Minibinder mutations against a Streptomyces I36 peptidase inhibitor

The target is a family I36 peptidase inhibitor from Streptomyces.

Target sequence: MFGTTGSRIGLAAGAVTAALGLTLTTAGSAAAVTEKNGLLTNYEMGFYYNSNQAGCVFDIFYGDSNFGNDVFKGSCAGSGQSVNNNTASYHNMDYVTWNVYTGVDYSGTIGYIPAGYVGNASATFKNTISSARPQ

Starting binder sequence: DIDFEELNNRPFNPKKMRLTLRYGEDEELVVYVEQDPDKPNTYTIKYGPKPGKTAQLKTITVTLPPGTTLTKEQFKEVLKEILKLI

Modelled complex:
Amino acid sequence: MFGTTGSRIGLAAGAVTAALGLTLTTAGSAAAVTEKNGLLTNYEMGFYYNSNQAGCVFDIFYGDSNFGNDVFKGSCAGSGQSVNNNTASYHNMDYVTWNVYTGVDYSGTIGYIPAGYVGNASATFKNTISSARPQ
Amino acid sequence: DIDFEELNNRPFNPKKMRLTLRYGEDEELVVYVEQDPDKPNTYTIKYGPKPGKTAQLKTITVTLPPGTTLTKEQFKEVLKEILKLI
């Protein structure tokens, strides 16, 4: 019996997994992880408008080369304002360190936010971050 | 052609890891792997191709024979299957 229904056809996948002695089960996403919706979830790096993880959060798991293209979203402090130069604290819920930069296109001064980190931006990075990407 | 260390600059650690695969000129796939803490032969893999607007991670479960754990070569084959799904 090949894979289940859902949104994917698993015929080729099922055949390959059987040859490898593996079972792959494609399950529908039970909890979607969605970028840039103002809801910080597991797997995402969070950039908060205010210190101490207060206010709106900008939530991403892909790199973003220009924070000027994005605004904070939600019913929270900072909503509608540009994310560029407007981050005061972090919550890195991703599995890897994230690099933060004071210039767009990963330019300027580089900083490092370890996986799992919860804390305020230093003087160098408070309200100066213009791009970021996972390490 | 997948080199985990070169792609991630990290050793293979399927207990808990993230990697980014680049394919095509501007295509990226993020992959997260987590071993079930109570079932060492079972792994949850979440993956998502680079989006136009909003990325959502999709989930597969990999189950090996009891008493075994995922090897790098088996994982490379799983990644090849994931690439067929996107």
């Amino acid at each position: 019996m090949f894979g289940t229904t859902g949104s994917r056809i698993g015929l080729a996948a099922g055949a390959v997994t059987a040859a490898l002695g593996l079972t792959l089960t494609t399950a529908g996403s039970a909890a979607a992880v969605t970028e840039k919706n103002g809801l910080l979830t597991n797997y995402e790096m969070g950039f908060y408008y205010n210190s101490n993880q207060a206010g709106c959060v900008f939530d991403i798991f892909y790199g973003d080369s220009n924070f000027g293209n994005d605004v904070f979203k939600g019913s929270c402090a900072g909503s509608g304002q540009s994310v560029n130069n407007n981050t005061a604290s972090y919550h890195n819920m991703d599995y890897v360190t994230w690099n933060v930069y004071t210039g767009v296109d990963y330019s300027g001064t580089i900083g490092y936010i370890p996986a799992g980190y919860v804390g305020n931006a230093s003087a160098t990075f408070k309200n100066t971050i213009s791009s970021a990407r996972p390490q | 052609d997948i080199d985990f260390e070169e792609l991630n600059n990290r050793p293979f650690n399927p207990k808990k890891m993230r990697l980014t695969l680049r394919y095509g000129e501007d295509e990226e796939l993020v992959v997260y792997v987590e071993q079930d803490p109570d079932k060492p032969n079972t792994y949850t893999i979440k993956y998502g191709p680079k989006p136009g607007k909003t990325a959502q991670l999709k989930t597969i479960t990999v189950t090996l024979p009891p008493g075994t754990t995922l090897t790098k070569e088996q994982f490379k084959e799983v990644l090849k299957e994931i690439l067929k799904l996107i």

All structures and changes in binding described here are computed, not measured.

Step 1. With Tyr32Phe and Pro65Thr, the binder's predicted association with the target seems to hold. On strand 2, Phe32 still lies against target Tyr43 and Tyr95 but loses the hydroxyl's hydrogen bonds to Asp94 and the Tyr43 backbone. Loop residue Thr65 gains a backbone hydrogen bond with target Gly21, which may compensate. The starting design remains the parent sequence.

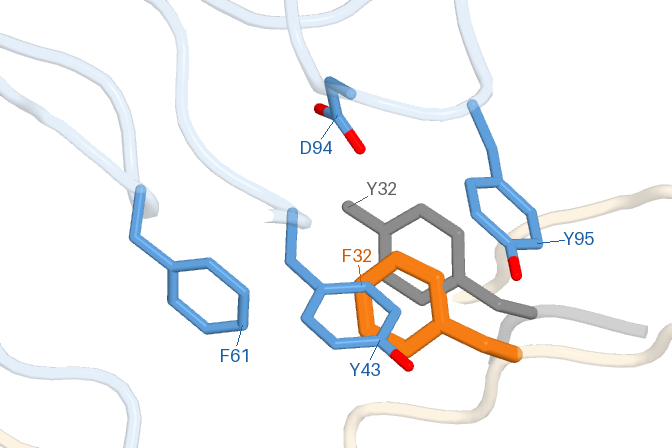
Tyr32Phe, with the old side chain in gray, the new in orange, and target Tyr43, Phe61, Asp94 and Tyr95 in blue. Dashes in these pictures mark polar contacts in a single prediction; the discussion ignores those that don't recur across predictions.

Step 2. Arg18Met with Lys46Met is expected to leave the binder less able to bind. In the parent sequence, Arg18 on strand 1 forms a salt bridge with target Asp94 and a hydrogen bond to the Phe61 backbone, neither of which methionine can reproduce. Lys46 on strand 3 rests against target Tyr43. The variant cannot be placed reliably and is dropped.

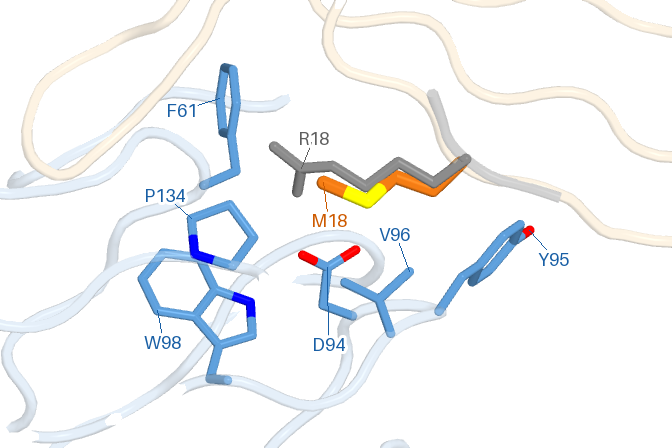
Arg18Met laid onto the parent pose, near target Phe61, Asp94, Val96 and Pro134.

Step 3. Predicted affinity after Leu29Ile and Tyr32Pro, both on strand 2, stands below that of the parent sequence. Leu29 has no consistent target contact, whereas Pro32 removes the ring lying against target Tyr43 and Tyr95 and may distort the strand. No dependable complex emerges, and neither mutation is kept.

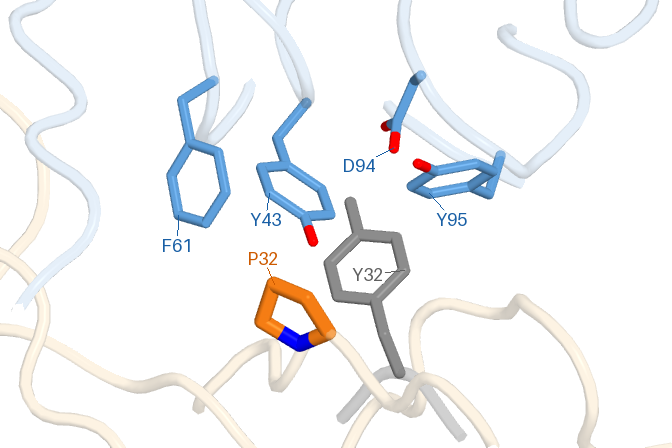
Tyr32Pro beside target Tyr43, Phe61, Asp94 and Tyr95.

Step 4. With Arg18Met and Gln56Gly, modelled association deteriorates. The charge facing target Asp94 is again removed, as is the strand 4 side chain touching target Ala32. The new contacts are uncertain and the pair is dropped. Arg18Met is a recurring suspect, though it has not been tested alone.

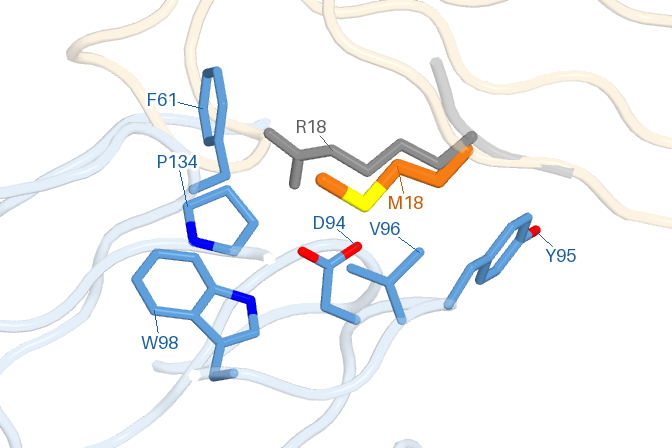
Arg18Met overlaid on the parent pose, with target Phe61, Asp94, Tyr95 and Trp98.

Step 5. The Asp3Thr and Tyr32Thr variant is predicted to bind less well. Loop residue Asp3 has no lasting contact to lose, while threonine at binder position 32 is probably too short to span target Tyr43, Asp94 and Tyr95. The binding geometry is unresolved, and the parent sequence stays.

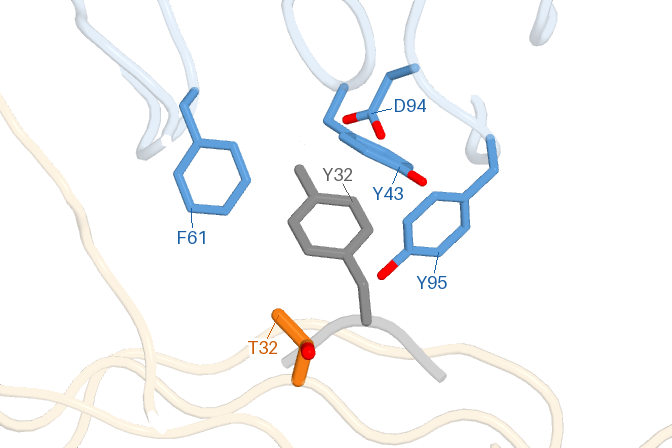
Tyr32Thr beside target Tyr43, Phe61, Asp94 and Tyr95.

Step 6. Computed affinity after Ala55Lys and Leu57Ala falls below that of the parent sequence. Loop residue Ala55 touches target Phe61 and Tyr62, and Leu57 on strand 4 covers target Val33, Tyr43 and Phe61. Adding charge and removing bulk may both suit this hydrophobic patch poorly, though no trustworthy pose shows it. Both are discarded.

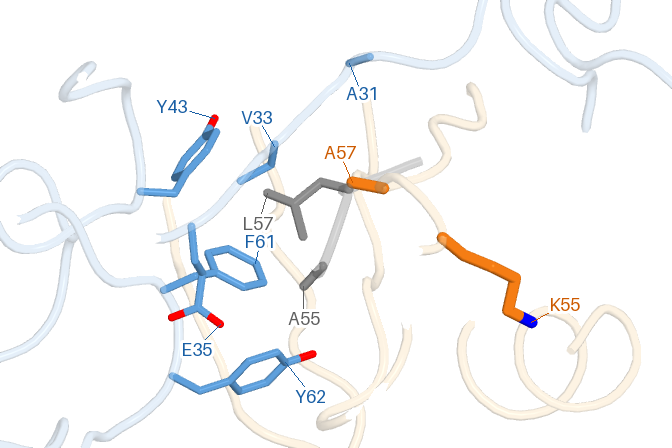
Leu57Ala and Ala55Lys near target Val33, Tyr43, Phe61 and Tyr62.

Step 7. With Val30Ile and Ala55Pro, predicted association improves. Pro55 keeps alanine's contacts with target Phe61 and Tyr62 and adds packing and a backbone hydrogen bond with target Val33, perhaps by stiffening the loop. Ile30 on strand 2 retains target Phe61 but leaves Tyr62, and binder Arg18 loses its hydrogen bond to target Phe61. Both mutations enter the parent sequence.

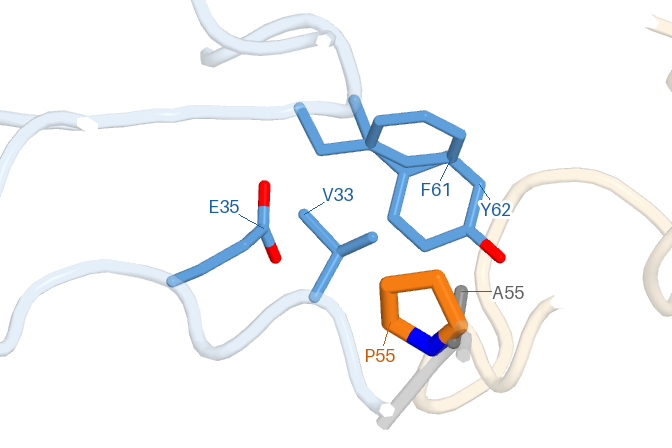
Ala55Pro with target Val33, Glu35, Phe61 and Tyr62.

Step 8. Gly48Val with Lys53Gly is expected to leave the binder far better able to bind. Val48 on strand 3 reaches target Phe61, plausibly filling space that glycine leaves empty. Loop position 53 bonds to target Tyr62 through the backbone, so glycine preserves that link. Binder Arg18 regains its hydrogen bond to target Phe61 and settles against Asp94 and Tyr95. Both mutations are carried forward.

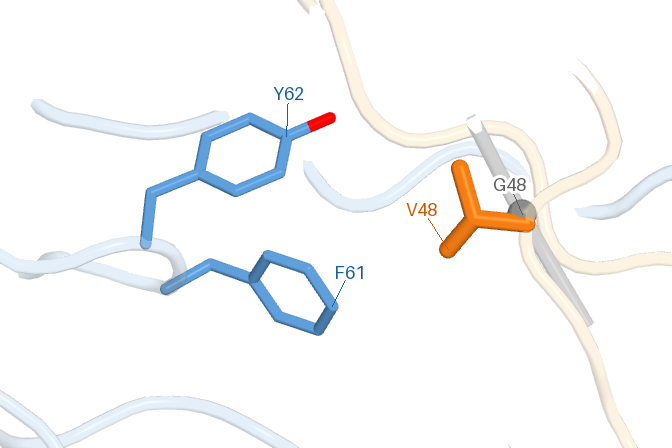
Gly48Val beside target Phe61 and Tyr62.

Step 9. Predicted affinity after Pro55Arg and Glu81Phe stands far below that of the parent sequence. Flexible, charged arginine replaces the proline nestled against target Val33, Phe61 and Tyr62, while on helix 2 phenylalanine replaces a glutamate touching target Leu24. Without a credible pose, the loss cannot be traced to either mutation. The pair is dropped.

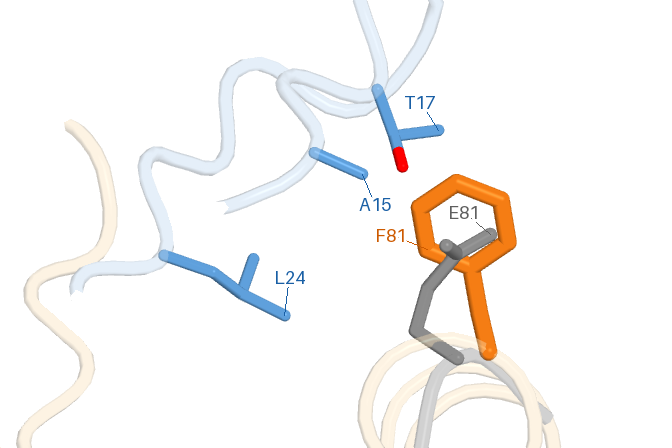
Glu81Phe laid onto the parent pose, near target Ala15, Thr17 and Leu24.

Step 10. With Leu57Ile and Lys58Val on strand 4, modelled association deteriorates sharply. Ile57 keeps leucine's contacts with target Ala31, Val33 and Tyr43, while Val58 only grazes target Ala30, where lysine rested. Elsewhere, hydrogen bonds from binder Tyr32 to target Tyr43 and from binder Glu34 to target Tyr95 disappear. Branching close to the backbone may disturb the sheet's fit. Neither mutation is kept.

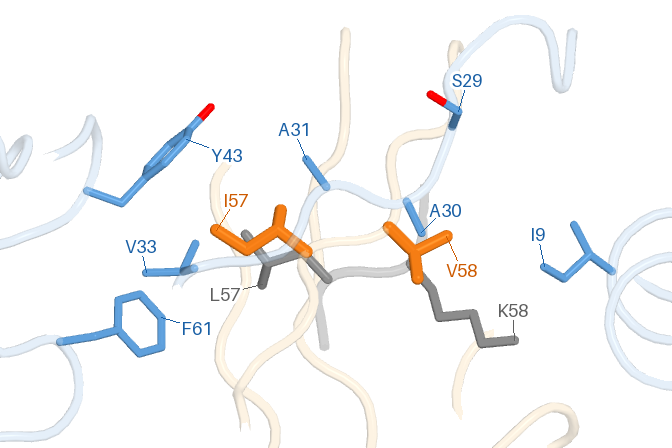
Leu57Ile and Lys58Val with target Ala30, Ala31, Val33 and Tyr43.

Step 11. The Ile60Met and Glu81Gln variant is predicted to be about as able to bind as the parent sequence. Met60 on strand 4 meets target Leu24 and Thr26, as isoleucine does. Gln81 keeps target Leu24 and adds Ala13 and Thr17, with no evident net benefit. The parent sequence is unchanged.

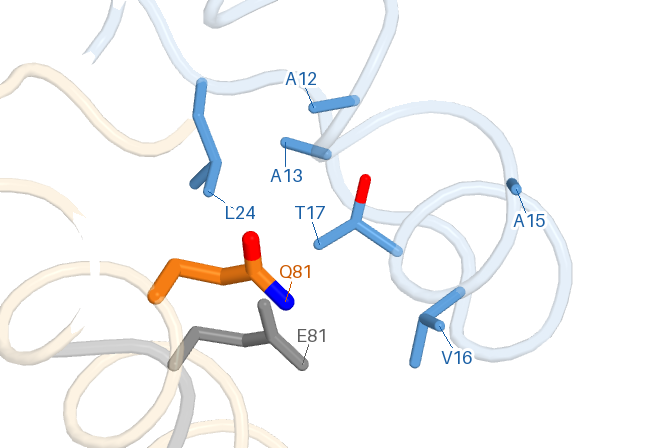
Glu81Gln near target Ala13, Thr17 and Leu24.

Step 12. Computed affinity after Tyr32His and Leu57Val lies far below that of the parent sequence. His32 still bonds to target Asp94 but loses the hydrogen bond to the Tyr43 backbone, and the shorter Val57 no longer reaches that same tyrosine. A looser hold on target Tyr43 may explain the drop. Both are discarded.

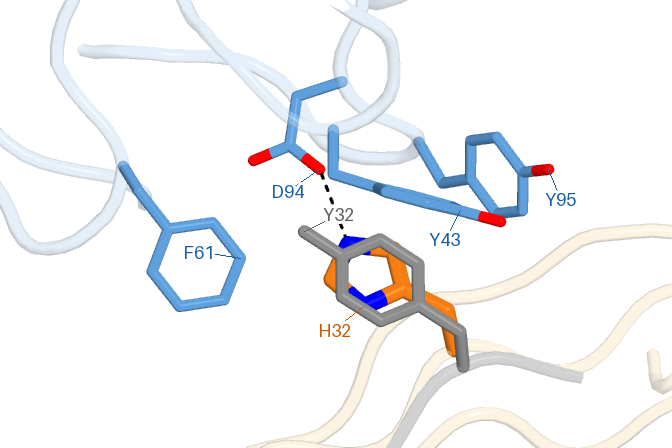
Tyr32His beside target Tyr43, Phe61, Asp94 and Tyr95.

Step 13. With Ile30Val and Leu64Phe, predicted association weakens. Val30 still touches target Phe61 and Tyr62, and loop residue Phe64 still touches target Leu22, so local contacts explain little. The binder shifts on the target, however, losing the same Tyr32 and Glu34 hydrogen bonds as in step 10. The parent sequence stays.

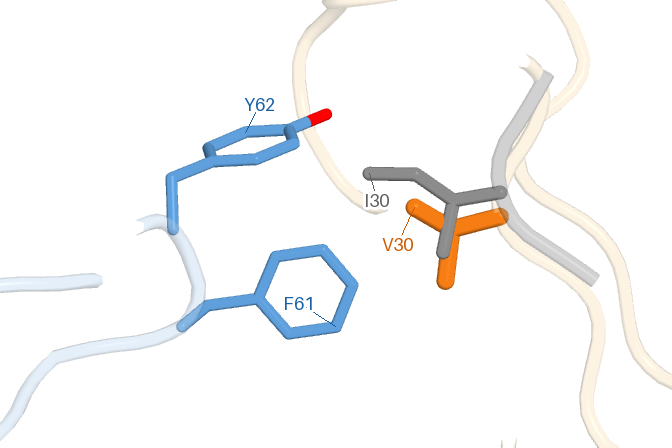
Ile30Val beside target Phe61 and Tyr62.

Step 14. Thr61Gln with Glu81Phe is expected to leave the binder better able to bind. Gln61 on strand 4 preserves the backbone pairing with target Thr25. Phe81 keeps target Leu24 and adds Phe2 and Thr26, a largely nonpolar surface that plausibly suits a ring better than a charge. Binder Arg18 gains a backbone hydrogen bond with target Tyr95. Both mutations are kept, and Pro55Arg now looks the likelier cause of the loss in step 9.

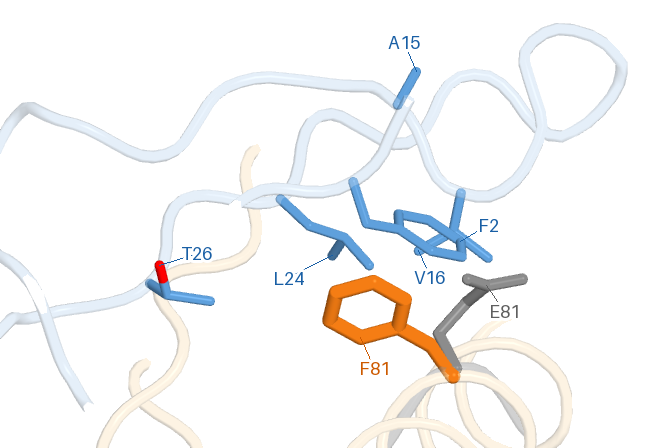
Glu81Phe with target Phe2, Leu24 and Thr26.

Step 15. Predicted affinity after Leu57Tyr and Val78Ala stands far below that of the parent sequence. Tyr57 retains leucine's contacts, and position 78 on helix 2 only brushes the target either way. Backbone hydrogen bonds from binder Arg18 to target Tyr95 and from binder Gly53 to target Tyr62 are lost. Tyrosine may crowd the interface, or alanine may loosen the helix's packing. Neither is kept.

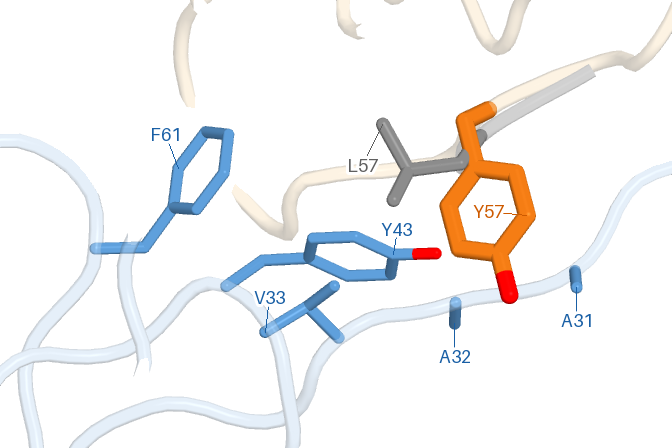
Leu57Tyr near target Ala31, Val33, Tyr43 and Phe61.

Step 16. With Gln74Val and Leu85His on helix 2, modelled association deteriorates. Val74 still contacts target Leu22 but cannot make glutamine's hydrogen bond to the Leu20 backbone, a plausible cost. Position 85 has no persistent target contact before or after, and binder Arg18 loses its backbone bond with target Tyr95. The pair is dropped.

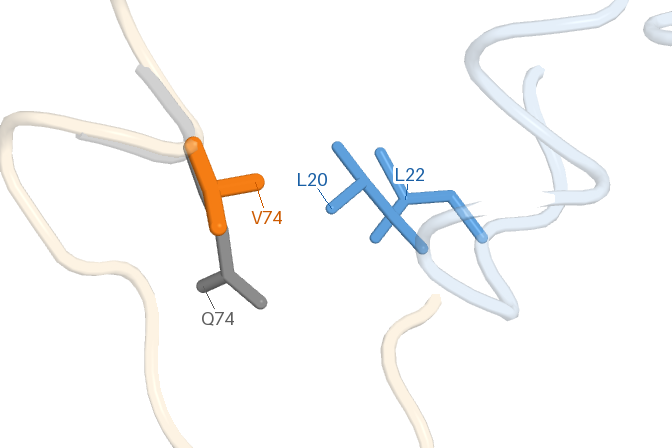
Gln74Val beside target Leu20 and Leu22.

The best design comes from step 14 and is predicted to bind far better than the start. It carries Val30Ile, Gly48Val, Lys53Gly, Ala55Pro, Thr61Gln and Glu81Phe, and its interface is modelled with confidence.

Final binder sequence: DIDFEELNNRPFNPKKMRLTLRYGEDEELIVYVEQDPDKPNTYTIKYVPKPGGTPQLKTIQVTLPPGTTLTKEQFKEVLKFILKLI

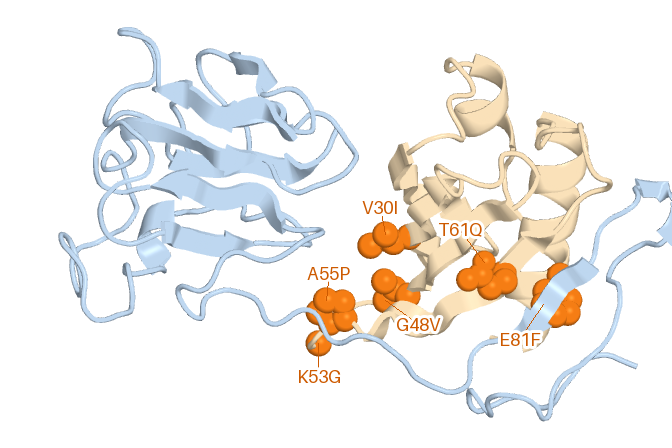
The final complex, with the target pale blue, the binder pale orange and the side chains that differ from the start as orange spheres.

Because the mutations come in pairs, preferences at single positions are inferences. The predictions favor compact nonpolar side chains around target Phe61, supplied by binder Ile30, Val48 and Pro55, and an aromatic Phe81 against target Phe2, Leu24 and Thr26. They also favor keeping the polar network: positively charged Arg18 facing target Asp94, the ring and hydroxyl of Tyr32 bridging target Tyr43 and Asp94, Glu34 bonding to target Tyr95, and Gln74 bonding to the backbone of target Leu20. Phenylalanine appears tolerable at binder position 32, at least alongside Pro65Thr.

In the favored models, binder strand 4 pairs through its backbone with target Thr23, Thr25, Ala27 and Ala31, with binder Leu57 seated against target Val33 and Tyr43. The predictions disfavor variants that neutralize binder position 18, put proline, threonine or histidine at 32, place a long positive side chain at 55, or change the size or branching of Leu57.